Side-chain changes in a minibinder against a DUF1492 domain-containing protein

The target, a DUF1492 domain-containing protein from Lactobacillales: MSEAKYLLQKIAFLDAEINSLIREHESVKSTLLKATDYSNEPVATTKRNTSEDKLVKLADKSSDIDLKIDELVDFKIMMGDYINRIEDIKYRIILREHYINGVPFSELPDVSDVIRYSERHLHRLHGEALLAFQEVLKDVS

The starting design, a 64-residue minibinder: SAEENVELLISAIFLTFKLIFRAIESGSPEARRRAREAIESVDRFERGEISAEEFREVMRRLEQ

Structure prediction before any mutation:
Amino acid sequence: MSEAKYLLQKIAFLDAEINSLIREHESVKSTLLKATDYSNEPVATTKRNTSEDKLVKLADKSSDIDLKIDELVDFKIMMGDYINRIEDIKYRIILREHYINGVPFSELPDVSDVIRYSERHLHRLHGEALLAFQEVLKDVS
Amino acid sequence: SAEENVELLISAIFLTFKLIFRAIESGSPEARRRAREAIESVDRFERGEISAEEFREVMRRLEQ
């Protein structure tokens, strides 16, 4: 697998997995908040302290997720700069919309008239776009 | 756990990105070997061919 394909594919993977972690995090937080709302017990009860401990651990995980989001955003900006070095506008739009903006391949013809092609033609252009990106990576060094 | 494995994988992918760009910028054969090893190790871990502990050790060594 080329560096170009690996980098771009893993952006899409990270977007999906980090968003999944965010959704799981919010679901757990909602459950814990509901439990504390129904349990208006005095300070120092074992049940209340257990819920507070879980909320503190959840806040630590939320901070870790925020750091991962920041790192992904920084990487996407850098990859966008490299995509912009590709001469052919069709290749730039295909790579940016699919890998950076998360547009499914089947919806690419809907984002721009410049790439309103058949699925078979878009698959061919996508392969060409990856080769163009790989050449940009080689030229950066 | 499954969650810990996903978090390990995410962190390893970010490290692998850094290794790829170090290799591109330096052009060094050593940097290229480290980047290639990282790519292969992530792939093997995703396929279940190495354990999480083996994978952590590989990533720890490559980070140095």

The site was a largely helical surface where target Leu7, Leu14, Phe75 and Met79 lay among charged residues such as Lys10, Glu17 and Lys61. The binder's first helix supplied most of the contacts. All structures and all effects of sequence changes were computed, and none was measured. Each candidate carried mutations in the binder and was compared with the parent sequence, the best design up to then. Mutations were carried forward only when a candidate became the new parent.

The first candidate, p.Phe21Tyr, altered a ring that rested against target Leu7, Phe75, Met78, Met79 and Tyr82. Swapping in tyrosine left a much weaker predicted binder. No reliable pose emerged, but the added hydroxyl may have been costly to bury in this nonpolar pocket.

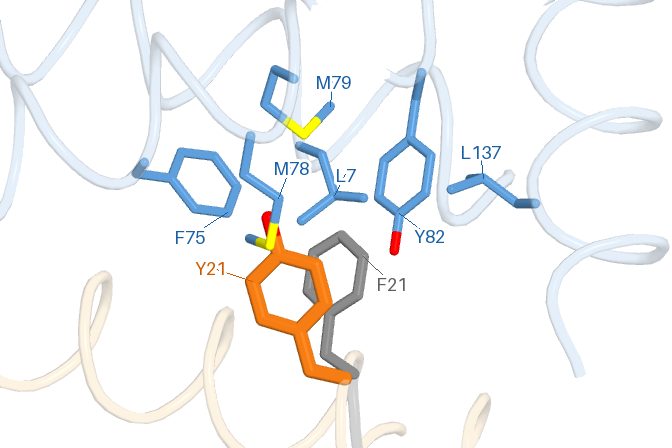
Mutation p.Phe21Tyr on the parent pose near target Phe75, Met79 and Tyr82, with the old side chain gray, the new one orange and target residues blue. In every panel, a dashed line is a polar contact in that particular model; the text counts only contacts that most of the models share.

In p.Phe17Trp, the original ring touched target Tyr6, Leu7, Lys10, Leu14 and Phe75. As far as predicted binding went, the mutation was severely detrimental. The complex could not be modelled with confidence, perhaps because the larger indole did not fit.

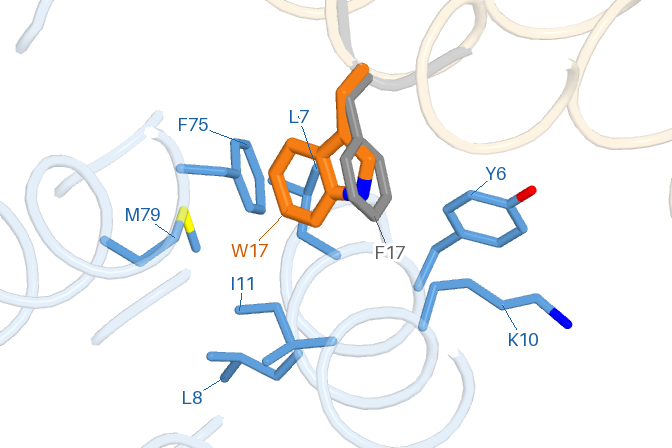
Mutation p.Phe17Trp on the parent pose near target Tyr6, Leu7 and Phe75.

The mutation p.Phe14Asn replaced a ring lying against target Leu14, Ile18, Glu71 and Leu72. Incorporating it sharply reduced predicted affinity and left the pose uncertain. A short polar amide probably could not cover that hydrophobic surface.

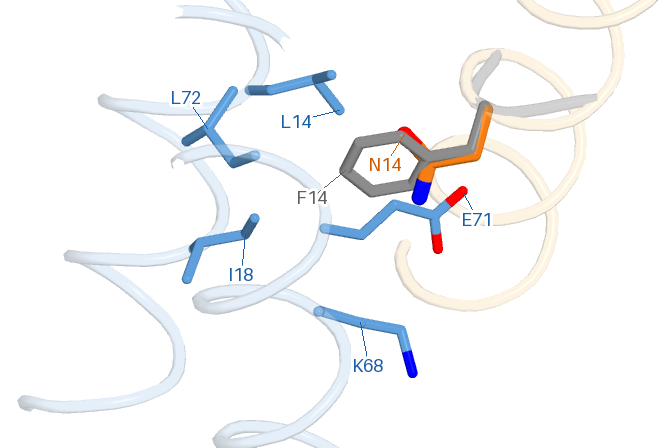
Mutation p.Phe14Asn on the parent pose near target Leu14, Ile18 and Leu72.

The p.Phe14Met candidate replaced the same ring with a flexible nonpolar chain. It was by far the weaker predicted binder, with no dependable pose. Hydrophobicity alone was apparently insufficient, which suggested that the ring's breadth or rigidity mattered.

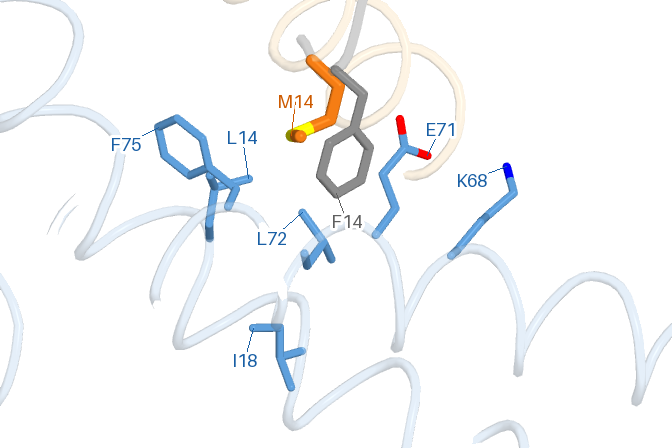
Mutation p.Phe14Met near target Leu14, Ile18 and Phe75.

Next came p.Ile24Leu/p.Arg36Asp. Binder Ile24 touched target Leu137 and Val140, while Arg36 had no consistent partner. After these mutations the binder showed a predicted gain in affinity and became the parent sequence. Leu24 only grazed target Glu3, Leu137 and Val140, and Asp36 sat near the like-charged target Glu3. Binder Phe21 and Glu25 now reached target Val140, but the contacts did not clearly explain the gain, and neither mutation could be credited alone.

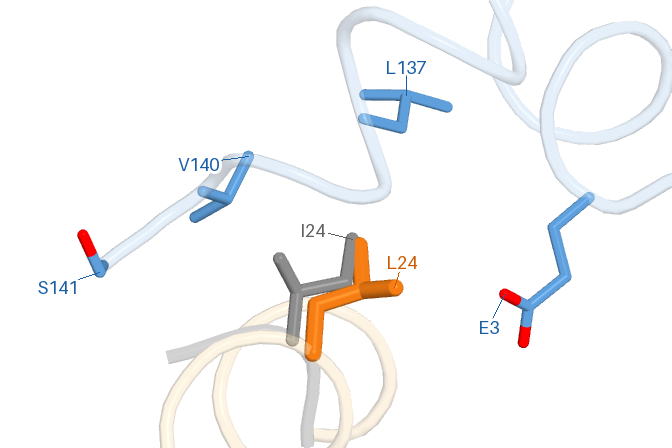
Mutation p.Ile24Leu near target Glu3, Leu137 and Val140.

In p.Glu25Gln/p.Glu46Lys, binder Glu25 had touched target Val140 and Glu46 had formed a salt bridge with target Lys10. The pair seemed to hurt predicted binding badly. The pose shifted, with Gln25 hydrogen-bonding to target Tyr82 and Lys46 pairing with target Glu17. Reversing the charge beside target Lys10 plausibly displaced the binder, though this candidate could not separate the two mutations.

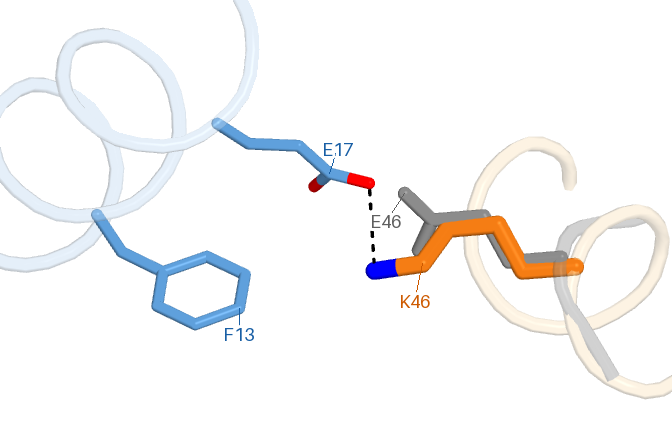
Mutation p.Glu46Lys near target Phe13 and Glu17, with the parent overlaid on the candidate's pose.

The mutation p.Glu7Leu removed a glutamate that paired with target Lys61 and lay against Lys68. Swapping in leucine left a far weaker predicted binder that could not be placed reliably. A negative charge probably suited the space near these two lysines.

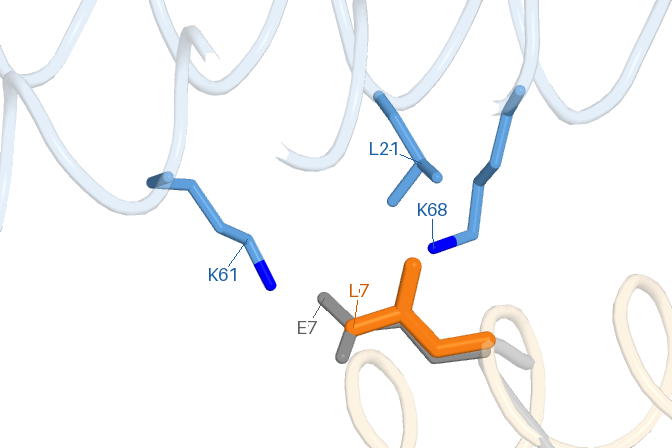
Mutation p.Glu7Leu on the parent pose near target Lys61 and Lys68.

The candidate p.Phe17Arg/p.Glu46Asp changed the ring touching target Leu7, Lys10, Leu14 and Phe75, and shortened the acid paired with Lys10. For predicted binding the combination was highly detrimental, and no trustworthy pose was found. Arginine may have been hard to bury beside a lysine, or aspartate too short to keep the salt bridge.

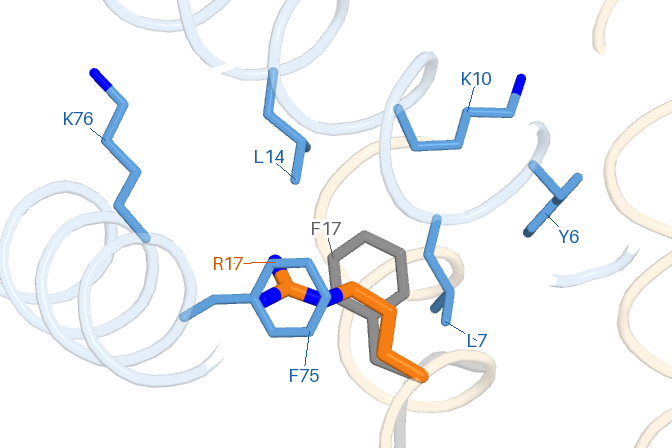
Mutation p.Phe17Arg on the parent pose near target Leu7, Lys10 and Phe75.

In p.Val6Arg, the original valine lay against target Glu17. Incorporating arginine boosted predicted affinity, and this candidate became the parent sequence. Arg6 formed a salt bridge with target Glu17, and binder Phe14 added contacts with target Lys68 and Phe75, although binder Glu3 lost its pairing with target Lys61. The benefit could have come from the new charge pair or from the helix settling differently.

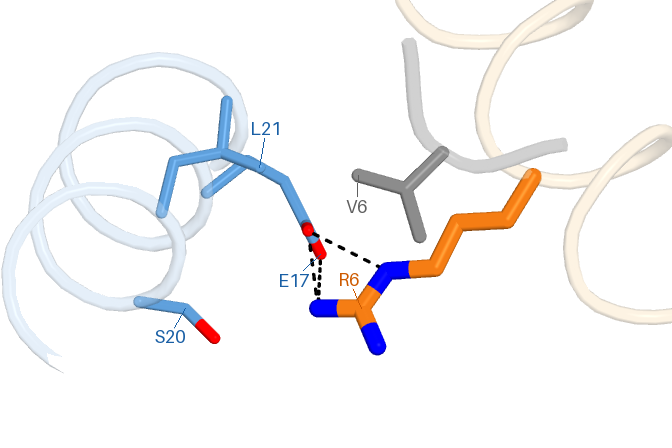
Mutation p.Val6Arg near target Glu17, Ser20 and Leu21.

The p.Ile10Asn/p.Ile13Trp candidate changed two isoleucines, the first touching target Glu17 and the second target Lys10, Phe13 and Leu14. It was predicted to be much the weaker binder, and its placement was unresolved. Lost nonpolar surface at position 10, crowding at position 13, or both could have been responsible.

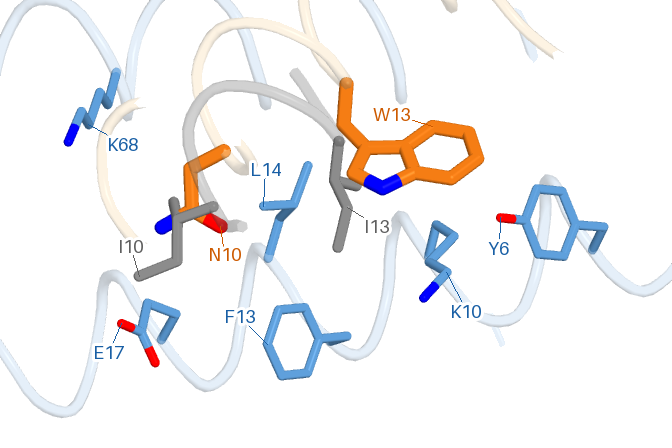
Mutations p.Ile10Asn/p.Ile13Trp near target Phe13, Leu14 and Glu17.

Then came p.Phe17Asp/p.Arg32Ser. Binder Phe17 now touched target Tyr6, Leu7, Lys10, Ile11, Leu14 and Phe75, while Arg32 paired with target Glu3 and hydrogen-bonded to the backbone of target Leu137. After these mutations the binder showed a large predicted loss in affinity and had no convincing pose. Burying a carboxylate was probably costly, but losing the arginine may also have mattered.

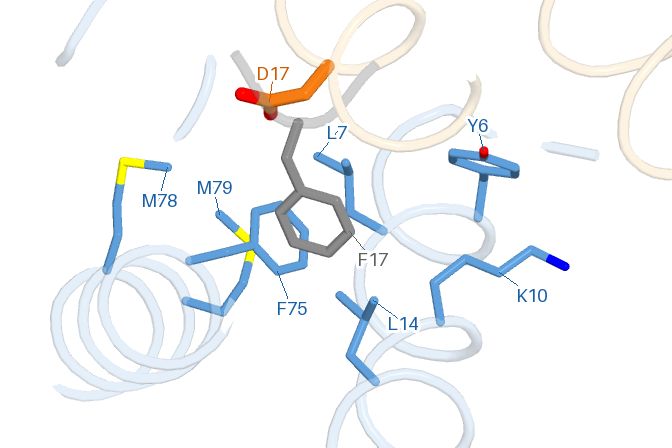
Mutation p.Phe17Asp near target Leu7, Leu14 and Phe75.

The mutation p.Phe14Asp removed the ring spanning target Leu14, Ile18, Lys68, Glu71 and Phe75. It seemed to hurt predicted binding greatly, leaving the pose undetermined. Like asparagine and methionine, aspartate lacked the broad aromatic face, and it may also have been repelled by target Glu71.

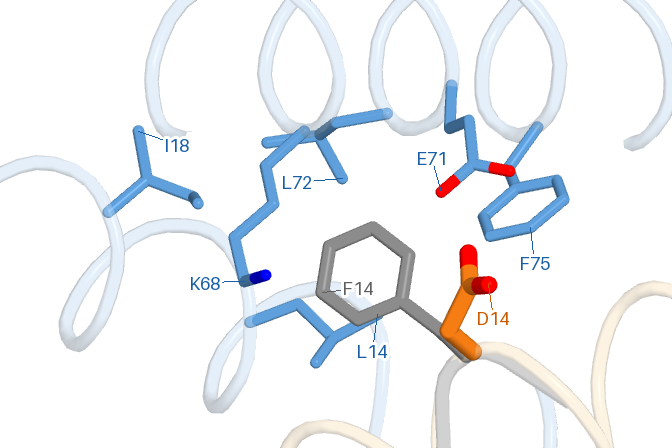
Mutation p.Phe14Asp on the parent pose near target Leu14, Glu71 and Phe75.

Tried alone, p.Glu46Lys reversed the charge that paired with target Lys10. Swapping it in left a much weaker predicted binder. Lys46 again paired with target Glu17, in a different pose. This mutation was therefore harmful without p.Glu25Gln, probably because the new salt bridge came at the expense of the original fit.

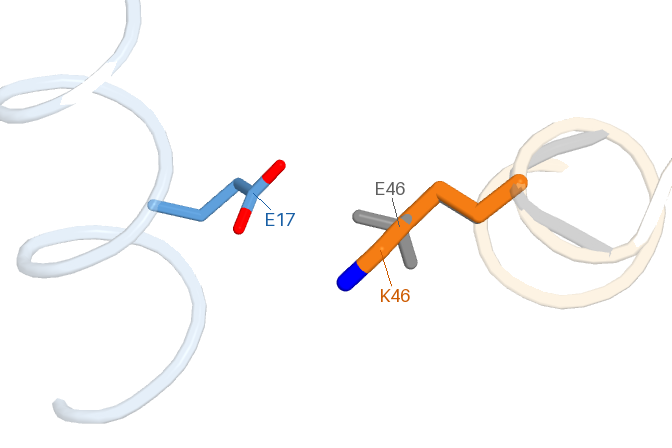
Mutation p.Glu46Lys near target Glu17, with the parent overlaid on the candidate's pose.

In p.Phe17Ser, a small polar group replaced the ring among target Leu7, Ile11, Leu14 and Phe75. As far as predicted binding went, this was strongly detrimental. No secure pose resulted, and serine presumably left the hydrophobic pocket unfilled.

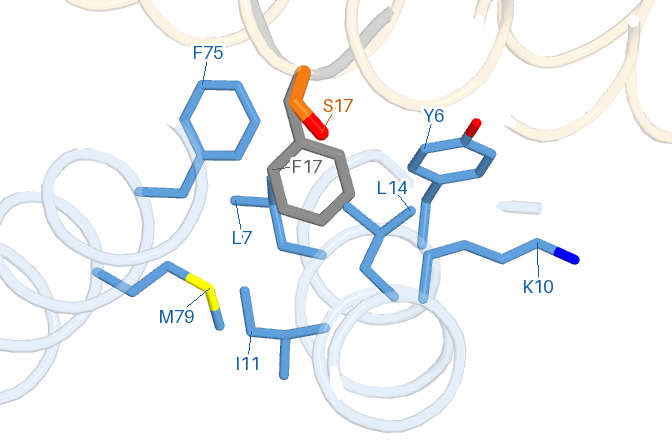
Mutation p.Phe17Ser on the parent pose near target Leu7, Ile11 and Phe75.

The mutation p.Arg6Pro removed the arginine paired with target Glu17. Incorporating it left predicted affinity about the same, and the parent sequence was retained. Pro6 leaned on target Leu21, while binder Ile10 gained a contact with target Leu14. The salt bridge thus appeared replaceable. Proline may have been tolerated because it lay near the start of the helix, where it disrupts less backbone hydrogen bonding.

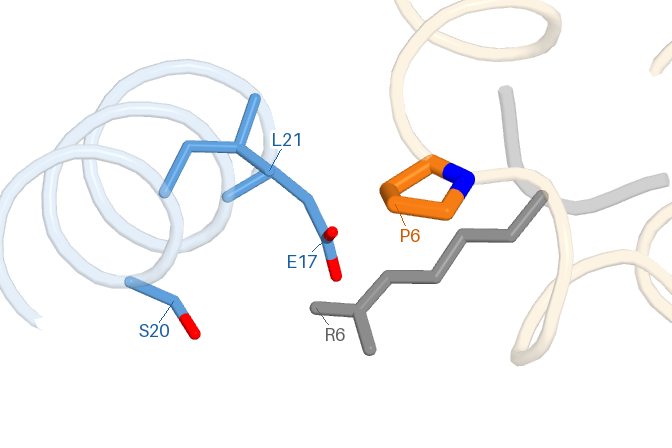
Mutation p.Arg6Pro near target Glu17, Ser20 and Leu21.

The p.Ile13Pro/p.Leu24Ile candidate altered binder Ile13, which touched target Lys10, Phe13 and Leu14, and Leu24, which touched target Tyr82, Leu137 and Val140. It was the weaker predicted binder by a wide margin. Pro13 no longer reached target Phe13, Ile24 lost target Tyr82, and binder Phe14 and Phe21 each lost a partner. A mid-helix proline plausibly distorted the binding face, though its effect was not isolated.

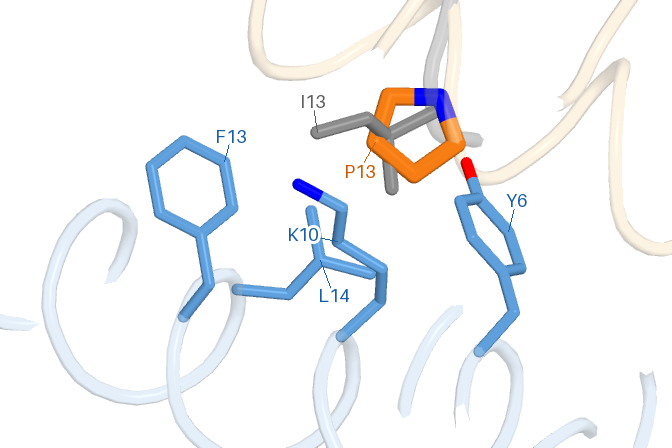
Mutation p.Ile13Pro near target Lys10, Phe13 and Leu14.

In p.Phe17Ile, a branched aliphatic group replaced the ring touching target Tyr6, Leu7, Lys10, Ile11, Leu14 and Phe75. After this mutation the binder showed a predicted gain in affinity and became the parent sequence. Ile17 kept all those partners except Tyr6 and Leu14, and binder Arg6 additionally reached target Ser20 and Glu24. Being nonpolar, unlike serine, and more compact than phenylalanine or tryptophan, isoleucine may have filled the pocket while letting the helix seat better.

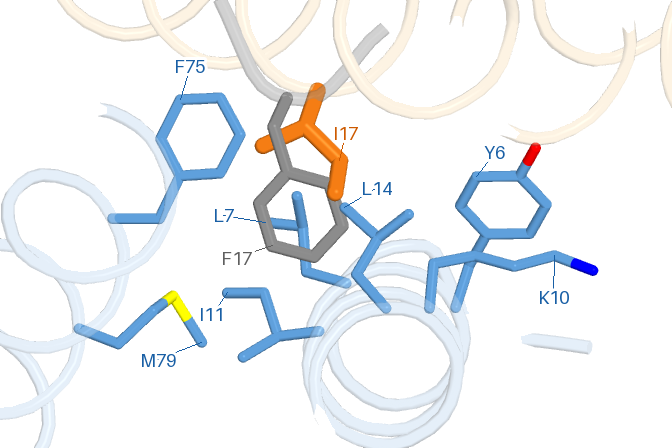
Mutation p.Phe17Ile near target Leu7, Ile11 and Phe75.

In p.Thr16Ile/p.Leu24Phe, binder Thr16 had touched target Tyr6, and Leu24 had touched target Leu137 and Val140, with a backbone hydrogen bond to Ser141. The pair seemed to hurt predicted binding severely. Ile16 kept target Tyr6, but Phe24 traded Val140 and Ser141 for target Glu3 and Lys138, and binder Phe14 and Lys18 lost target Phe75. The bulkier ring may have levered the helix aside, although Ile16 could have contributed.

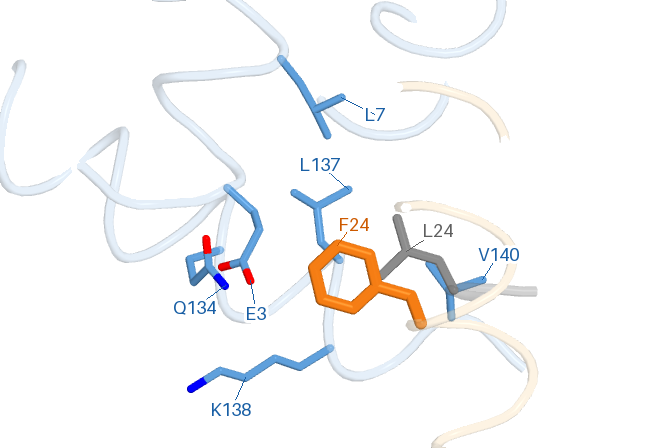
Mutation p.Leu24Phe near target Glu3, Leu137 and Lys138.

The best design carried p.Val6Arg/p.Phe17Ile/p.Ile24Leu/p.Arg36Asp. It had a confidently modelled interface and was predicted to bind far better than the starting design.

Its sequence: SAEENRELLISAIFLTIKLIFRALESGSPEARRRADEAIESVDRFERGEISAEEFREVMRRLEQ

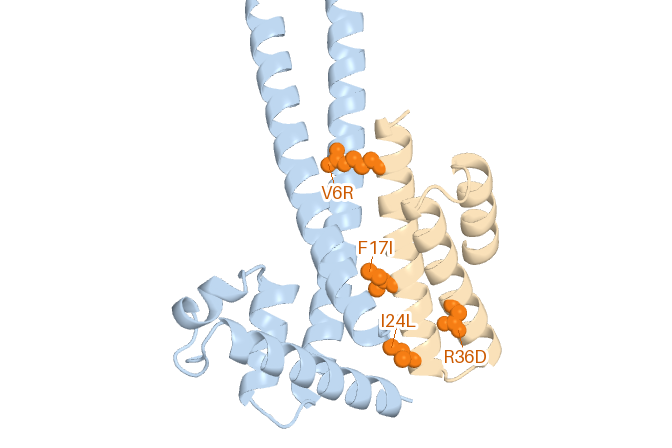
The final complex, with the target pale blue, the binder pale orange and side chains differing from the start as orange spheres.

The predictions favored a nonpolar stripe along the binder's first helix. Phenylalanine was preferred at position 14, against target Leu14, Ile18 and Leu72, and at position 21, against target Phe75, Met78, Met79 and Tyr82. Between them, position 17 did best with a compact hydrophobe, isoleucine. Binder Ile10, Ile13 and Leu24 extended the stripe, although their roles were tested only in paired mutations.

Around that stripe, the predictions favored acids at binder positions 7 and 46, facing target Lys61 and Lys10. Position 6 was more permissive, with arginine near target Glu17 and proline faring similarly. The changes to avoid were polar groups at positions 14, 17 and 21, methionine at 14, tryptophan at 17, leucine at 7 and lysine at 46, and probably also a mid-helix proline or a bulky ring at 24.